# Designing a minibinder against the toxin RelG

The target is the toxin RelG from *Flavisolibacter ginsenosidimutans*, and the binder is a 93-residue minibinder.

Target sequence: MYKVFVSEKVENEVKKIPIQYAKKIVEKINLLSENPRPYGNNKLSGFDNLYRIRVGIYRIIYTIEDEILTVEVVKVDHRNSAYK

Starting binder sequence: SEKEILLKLIERRVERLFNIWKKKALKTKENADKYTDEELKIDYENREDDFDTALLMIFMAVKDKVDKDLLEEIKKLLSSSQKKFEKFVKSLQ

Predicted structure:
């Protein structure tokens, strides 16, 4: 199984999300330990080992390091939220 | 100046990403007969979301390394490019 890391910063991002979606987001993040490339994932062209999955309008951006069986969640947000 | 050089480098990186994702969206249009209407809608939405995610990664890489004035210029560049990409994808539909 993969070890899934979520920083305090990312945990705080999830806490700002309405609870019904936040629960689904946490569930999807936890499932990455069993399968880091679930159905519907997109590998982001132009970056190394960067992936995106969705829950509704929200995206979960993460990296995979297969050699050490590790997933790091980098960001949880929706489009146009961070730099606008 | 150093700020002008950095902004130019970011602009070039954004342009390269724009062209990558533009090609992916055009490929979807060229193969449209192989998709249902719902699959097309989802694929175009994915292109927009993934391009936006790419721009977010650029922002996160630089946001703690530049002063406030340069950061505002970078935000304007990224926002403008995202809007241009959304208009482009809409034009394919």
């Amino acid at each position: 199984m993969y070890k899934v890391f979520v920083s305090e910063k990312v945990e705080n991002e999830v806490k700002k999300i309405p609870i019904q979606y936040a629960k689904k987001i946490v569930e999807k993040i936890n499932l990455l330990s069993e399968n880091p490339r679930p159905y519907g994932n997109n590998k982001l062209s132009g970056f190394d080992n960067l992936y995106r999955i969705r829950v509704g309008i929200y995206r979960i951006i993460y990296t995979i390091e297969d050699e050490i069986l590790t997933v790091e969640v980098v960001k949880v947000d929706h489009r146009n939220s961070a730099y606008k | 100046s150093e700020k002008e050089i950095l902004l130019k480098l970011i602009e070039r990186r954004v342009e390269r990403l724009f062209n990558i994702w533009k090609k992916k969206a055009l490929k979807t249009k060229e193969n449209a007969d192989k998709y249902t209407d719902e699959e097309l809608k989802i694929d175009y939405e994915n292109r927009e979301d993934d391009f936006d995610t790419a721009l977010l990664m650029i922002f996160m890489a630089v946001k703690d390394k530049v002063d406030k004035d340069l950061l505002e210029e970078i935000k304007k560049l990224l926002s403008s490019s995202q809007k241009k990409f959304e208009k482009f994808v809409k034009s394919l539909q």

All structures and binding effects described here are computed estimates, and none has been tested by experiment.

## 1. N46M

The first mutant carried N46M, in helix 2 of the binder, and was predicted to weaken binding. In the starting design, N46 hydrogen-bonded to the target's R52 and R54. M46 had no reliably modelled position, so its new contacts cannot be described. Methionine's side chain is a poor hydrogen-bonding partner for arginine, which may explain the loss. The starting design remained the running best.

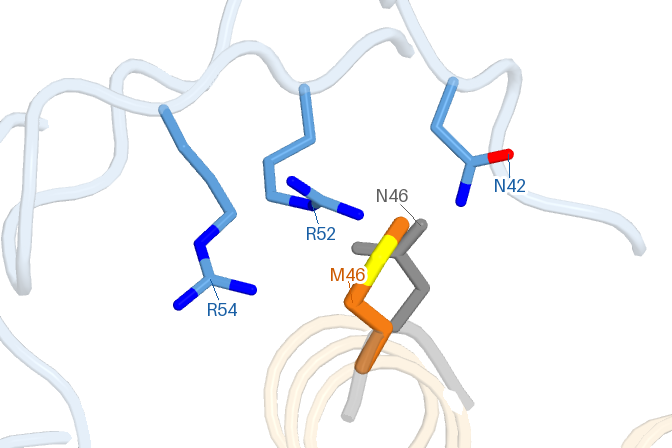
N46M on the binder, with target residues N42, R52 and R54; the old side chain is gray, the new one orange and the target's residues blue. These views use one predicted model apiece and draw its polar contacts as dashes; the text follows the consensus of the predictions, so the two can differ.

## 2. L78F

L78F, in helix 3 of the binder, was predicted to leave binding about the same. L78 packed against the target's Y83, and F78 did too. One hydrophobic side chain replaced another against the same aromatic neighbor, which probably accounts for the small effect. The mutation was not carried forward.

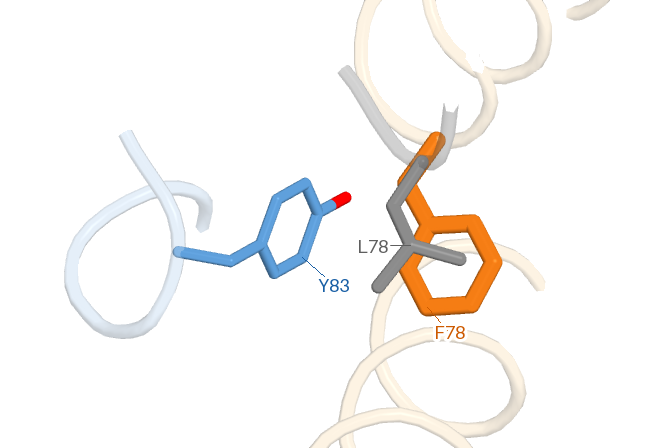
L78F on the binder, with target residue Y83.

## 3. L55I + K75H

This mutant combined L55I in helix 2 with K75H in helix 3, and was predicted to weaken binding. Both original binder residues packed against the target's Y83. Neither replacement had a dependable modelled position, so the contacts do not show what went wrong, and the pair cannot be separated. The starting design stayed in place.

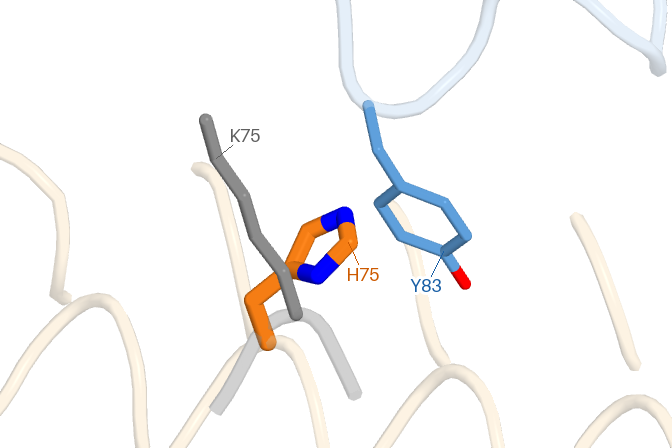
K75H on the binder, with target residue Y83.

## 4. W21Y

W21Y, in helix 1 of the binder, was predicted to strengthen binding. W21 packed against the target's S45. Y21 kept that packing, and its side chain also hydrogen-bonded to the backbone of S45. The added polar contact is a likely reason for the gain, since tyrosine offers a hydroxyl group as well as an aromatic ring. This mutant became the running best, so Y21 was carried forward.

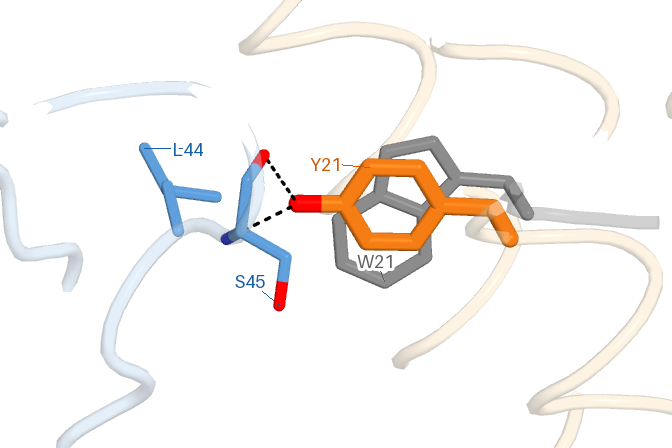
W21Y on the binder, with target residues L44 and S45.

## 5. N46Y + L56I

Two helix 2 mutations, N46Y and L56I, were predicted together to weaken binding greatly. N46 had hydrogen-bonded to the target's R52 and R54, whereas Y46 only packed against R54. At position 56, leucine had made slight contacts with several target residues, and isoleucine packed against Y83. Nearby, the binder's D50 no longer packed against the target's N42. The lost hydrogen bonds may have contributed, but the mutant does not isolate either mutation. The running best was unchanged.

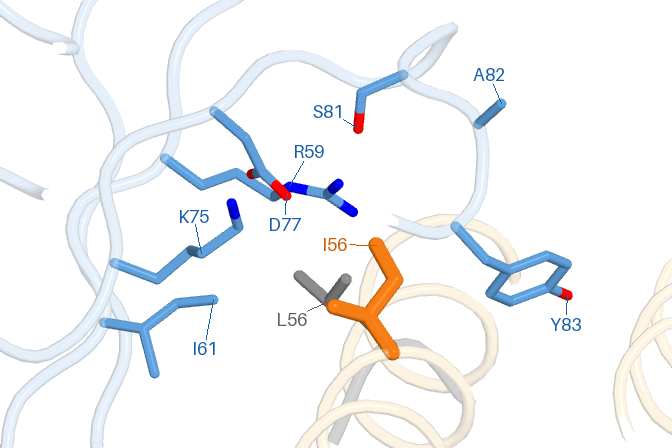
L56I on the binder, with target residues including I61, K75, A82 and Y83.

## 6. Q82K

Q82K, in helix 3 of the binder, was predicted to make little difference to binding. Q82 had only slight contact with the target's N80 and Y83, and K82 only slight contact with N80. A side chain so lightly engaged probably had little to lose. The running best kept Q82.

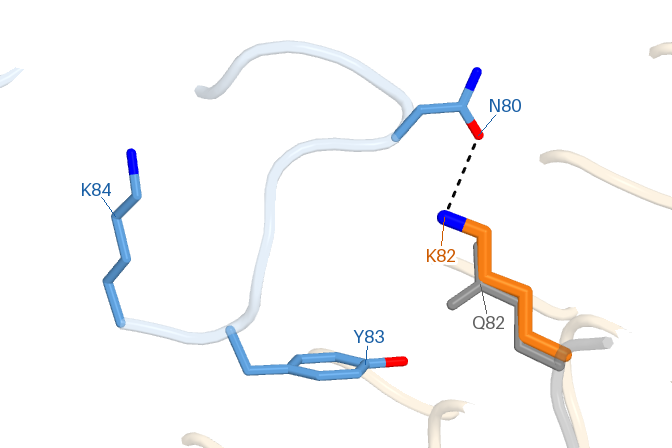
Q82K on the binder, with target residues N80, Y83 and K84.

## 7. L17F + N46K

This mutant paired L17F in helix 1 with N46K in helix 2, and was predicted to strengthen binding. L17 had packed against the target's F47; the larger, aromatic F17 packed against both G46 and F47. N46 gave up its hydrogen bonds to R52 and R54, while K46 packed against and hydrogen-bonded to N42, despite lying near the like-charged R52. Among the binder's acids, E48 gained a salt bridge with R79, and D49 exchanged its contacts with R79 for packing and a salt bridge with R52.

The broader contact of F17 may have helped, but the two mutations were not tested apart. Both were carried forward in the new running best.

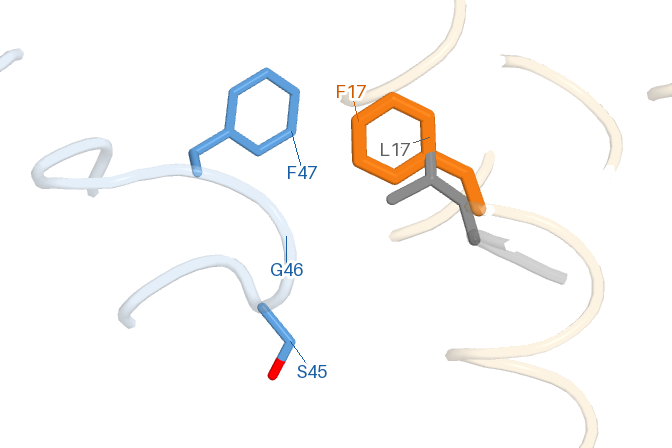
L17F on the binder, with target residues S45, G46 and F47.

## 8. T53H + F59N

T53H and F59N, both in helix 2, were predicted to weaken binding greatly. T53 had packed against the target's L44 and I61 and hydrogen-bonded to R52 and R59, while F59 had packed against Y83. Neither new side chain could be placed with confidence. Histidine is bulkier than threonine, and asparagine lacks phenylalanine's aromatic ring, so either change could have hurt. The running best was retained.

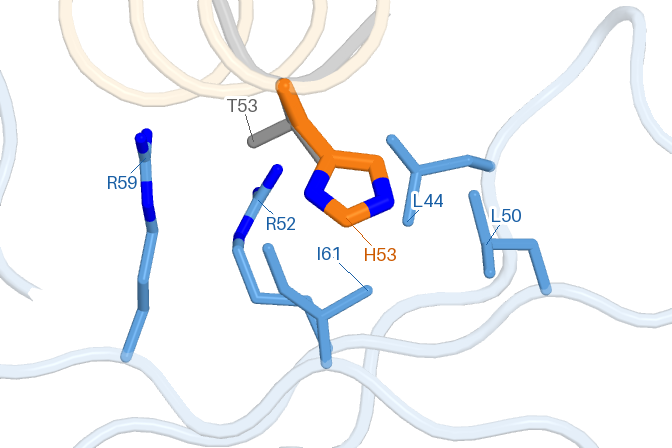
T53H laid onto the earlier design's pose, with target residues L44, L50, R52, R59 and I61.

## 9. K63Y + E86R

This mutant joined K63Y, in a loop, with E86R, in helix 3, and was predicted to weaken binding. K63 had sat near the like-charged K9 of the target, and Y63 hydrogen-bonded to K9 instead. E86 had formed a salt bridge with the target's R79, while R86 made only slight contact with N80. Elsewhere, the binder's D52 lost its salt bridge with R59.

Placing a positive charge at position 86, near R79, may have outweighed any benefit at K9, though the two effects were not separated. Neither mutation was kept.

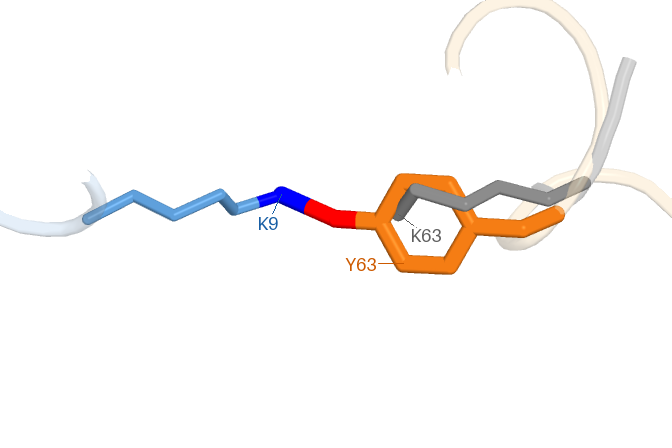
K63Y on the binder, with target residue K9.

## 10. E30K + F59Y

E30K in helix 1 and F59Y in helix 2 were predicted together to leave binding nearly unchanged. Position 30 had no lasting contact with the target before or after. F59 and Y59 both packed against the target's Y83, consistent with one aromatic ring standing in for another. The combined result could still hide small opposing effects. The running best kept E30 and F59.

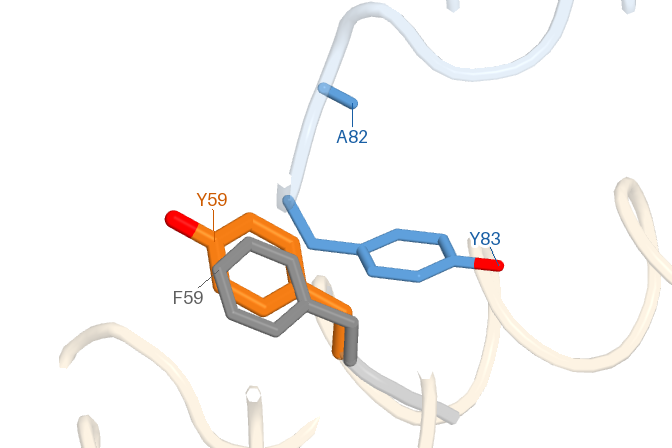
F59Y on the binder, with target residues A82 and Y83.

## 11. Y21H + L56I

Y21H in helix 1 was tried with L56I in helix 2, and the mutant was predicted to weaken binding. Y21 had packed against the target's S45 and hydrogen-bonded to its backbone, but H21 made only slight contact there. At position 56, leucine and isoleucine both packed against K75 and A82. The lost contacts at S45 make Y21H the more visible suspect, although the mutant does not prove it. Y21 and L56 remained in the running best.

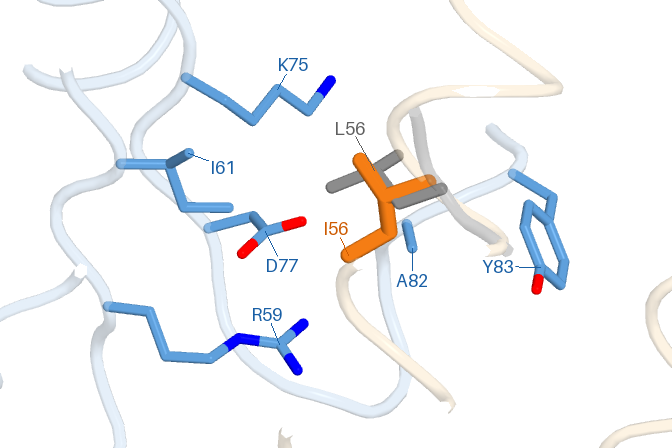
L56I on the binder, with target residues including K75, A82 and Y83.

## 12. S79T

S79T, in helix 3 of the binder, was predicted to have almost no effect on binding. Both side chains made only slight contact with the target's Y83, so the extra methyl group of threonine probably found little to press against. The running best was unchanged.

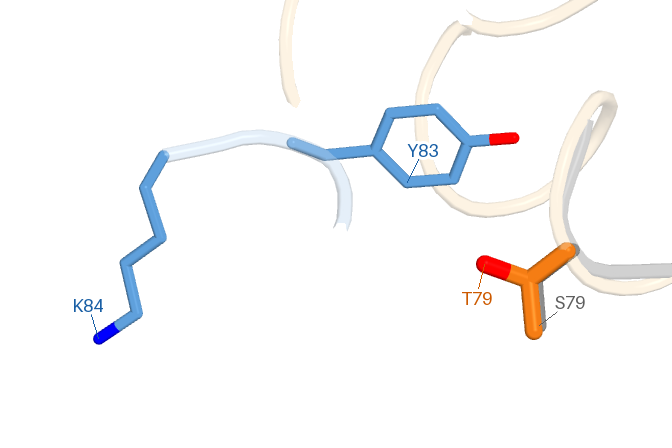
S79T on the binder, with target residues Y83 and K84.

## 13. I20M + K46L

I20M in helix 1 and K46L in helix 2 made a mutant predicted to weaken binding. M20 packed against the target's S45 and G46, which I20 had touched only lightly. L46 still packed against N42 but lost the hydrogen bond that K46 had made. The binder's Y21 also stopped packing against S45. Leucine's inability to hydrogen-bond with N42 may have contributed, but neither mutation was isolated. I20 and K46 were retained.

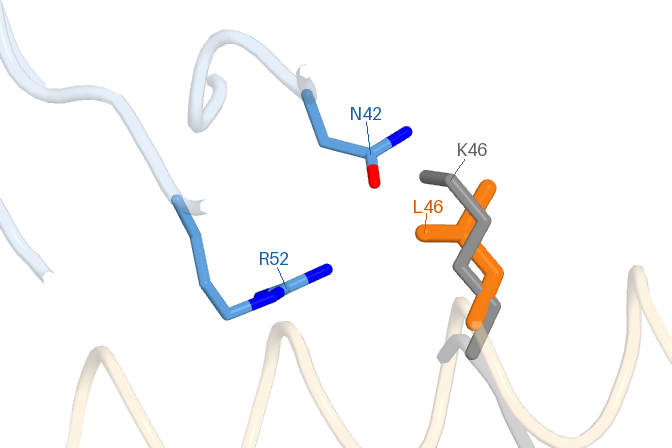
K46L on the binder, with target residues N42 and R52.

## 14. D49P + K75N

D49P in helix 2 and K75N in helix 3 were predicted to weaken binding greatly. D49 had formed salt bridges with the target's R52, R54 and R59, while K75 had made only slight contact with Y83. Neither replacement had a trustworthy modelled position. Proline carries no negative charge and fits poorly within a helix, so D49P is a plausible main cause, though not an isolated one. The running best stood.

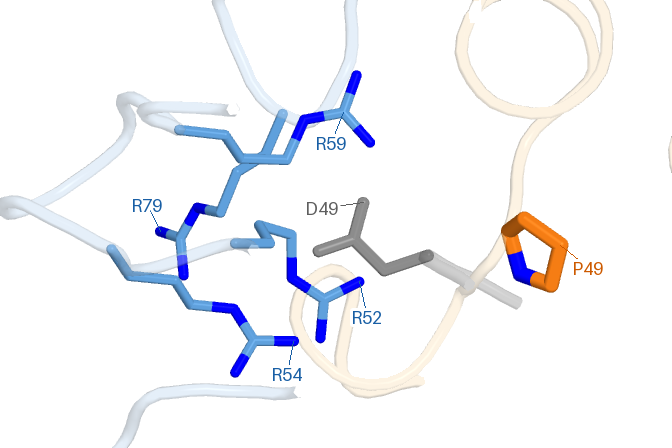
D49P on the binder, with target residues R52, R54, R59 and R79.

## 15. F17Y + D52Q

F17Y in helix 1 and D52Q in helix 2 were predicted together to weaken binding. Y17 packed against the target's G46 and F47, just as F17 had. D52 had formed a salt bridge with R59, and the uncharged Q52 hydrogen-bonded to R59 and to the backbone of R79 instead. Losing the charge pairing may have cost more than the new hydrogen bonds returned, but F17Y cannot be excluded as a cause. Both original residues stayed.

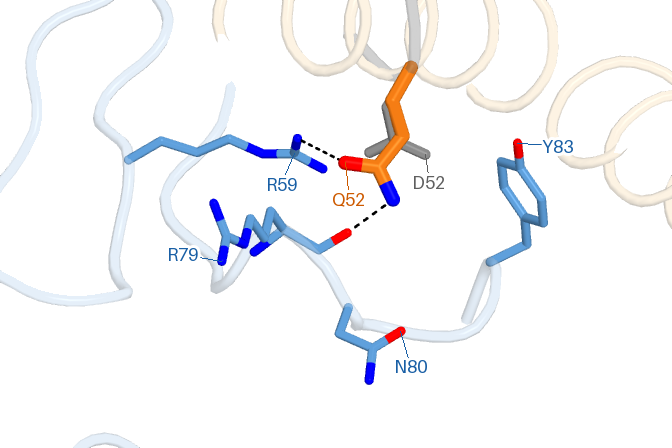
D52Q on the binder, with target residues R59, R79, N80 and Y83.

## 16. K24I + F59Y

This mutant combined K24I in helix 1 with F59Y in helix 2, and was predicted to strengthen binding. Position 24 made only slight contact with the target's S45 in either form, and position 59 again packed against Y83. Elsewhere in the binder, I20 packed against S45, D49 gained a backbone hydrogen bond to R52, and D52 gained a hydrogen bond to Y83. In exchange, K46 lost its hydrogen bond to N42, and E86 its salt bridge with R79.

The direct contacts do not clearly explain the gain, and neither mutation can be credited alone. I24 and Y59 joined the running best.

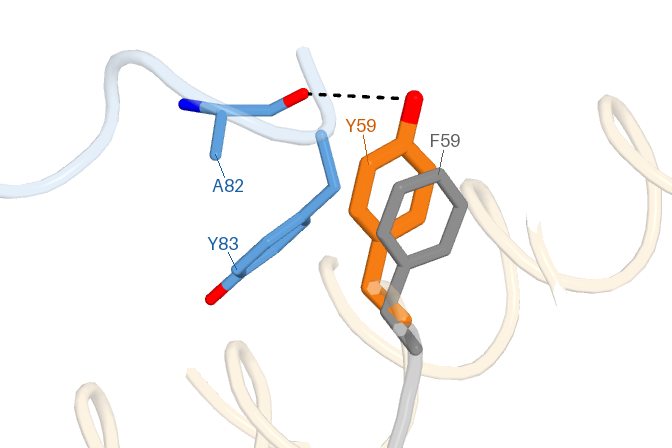
F59Y on the binder, with target residues A82 and Y83.

## 17. Y21W + E48A

Y21W in helix 1 and E48A in helix 2 were predicted to weaken binding greatly. W21 still packed against the target's S45 but lost the hydrogen bond to its backbone. E48 had formed a salt bridge with R79, while A48 made only slight contact there. Alanine cannot supply the negative charge that paired with R79, so both positions lost a polar contact, and their shares of the damage remain unknown. Y21 and E48 were kept.

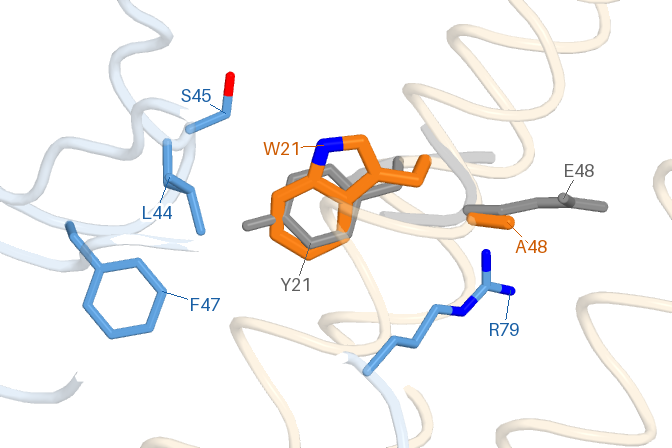
Y21W and E48A on the binder, with target residues L44, S45, F47 and R79.

## 18. T53E

T53E, in helix 2 of the binder, was predicted to weaken binding greatly. T53 had packed against the target's L44 and I61 and hydrogen-bonded to R52. E53 had no confidently modelled position, so its contacts cannot be compared. A larger, charged side chain may suit the space beside L44 and I61 poorly, even with arginines nearby. The running best kept T53.

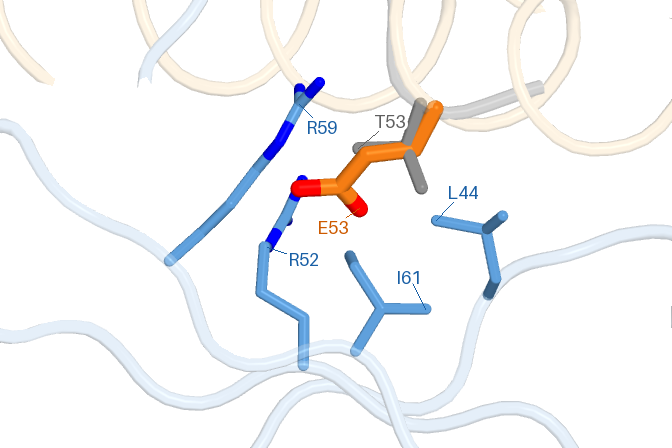
T53E on the binder, with target residues L44, R52, R59 and I61.

## The overall best

The best design was the mutant from the sixteenth trial. It differs from the start by L17F, W21Y, K24I, N46K and F59Y, and was predicted to bind far more strongly than the starting design.

Final binder sequence: SEKEILLKLIERRVERFFNIYKKIALKTKENADKYTDEELKIDYEKREDDFDTALLMIYMAVKDKVDKDLLEEIKKLLSSSQKKFEKFVKSLQ

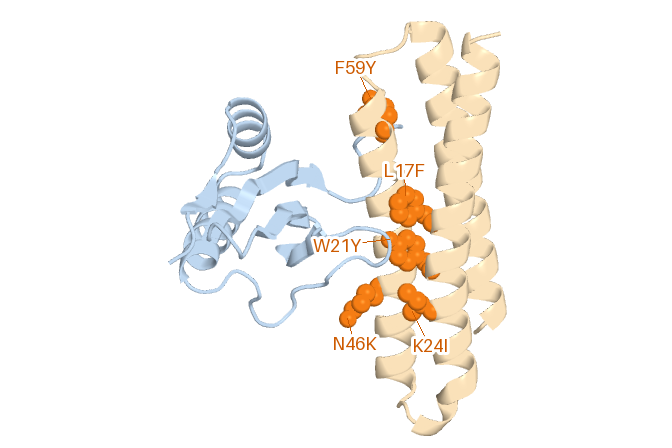
The whole final complex, with the target pale blue, the binder pale orange, and the side chains that differ from the start shown as orange spheres.

## What this target wants from a binder

The predictions favor a binder whose helix 2 meets the target's arginines with acids. In the final model, D49, D50, D52 and E48 pair with R52, R54, R59 and R79. Mutants that removed the charge at 49, 52 or 48 all fared worse, though each carried a second mutation. D50 was never varied, so its importance is inferred from its contacts alone.

Position 53 favors a small side chain that can both pack and hydrogen-bond. Threonine does this beside L44, I61 and R52. Glutamate alone was predicted to be very harmful, and histidine failed alongside F59N.

Near S45, position 21 favors tyrosine. Its advantage over tryptophan was isolated in the starting design, and later mutants with histidine or tryptophan were worse, each with a partner mutation. Position 17 appears to favor a hydrophobic aromatic residue against G46 and F47, although L17F was never tested alone.

Around Y83, the predictions favor hydrophobic or aromatic packing. Leucine and phenylalanine were nearly equivalent at 78, and phenylalanine and tyrosine both packed well at 59. Position 46 is less settled: lysine was present in the improved designs, while methionine alone was unfavorable and tyrosine and leucine failed in combinations. Lysine's hydrogen bond to N42 does not seem essential, since the final model lacks it.

The predictions advise against proline at 49, glutamate at 53, and giving up the acids that face the arginines. Reversing the charge at 86 also looks risky, even though the final design does without E86's salt bridge. Lightly engaged positions such as 79 and 82 tolerated the single mutations tried there and seem to offer little leverage. The benefit of K24I with F59Y remains a combined result without a clear contact-based explanation.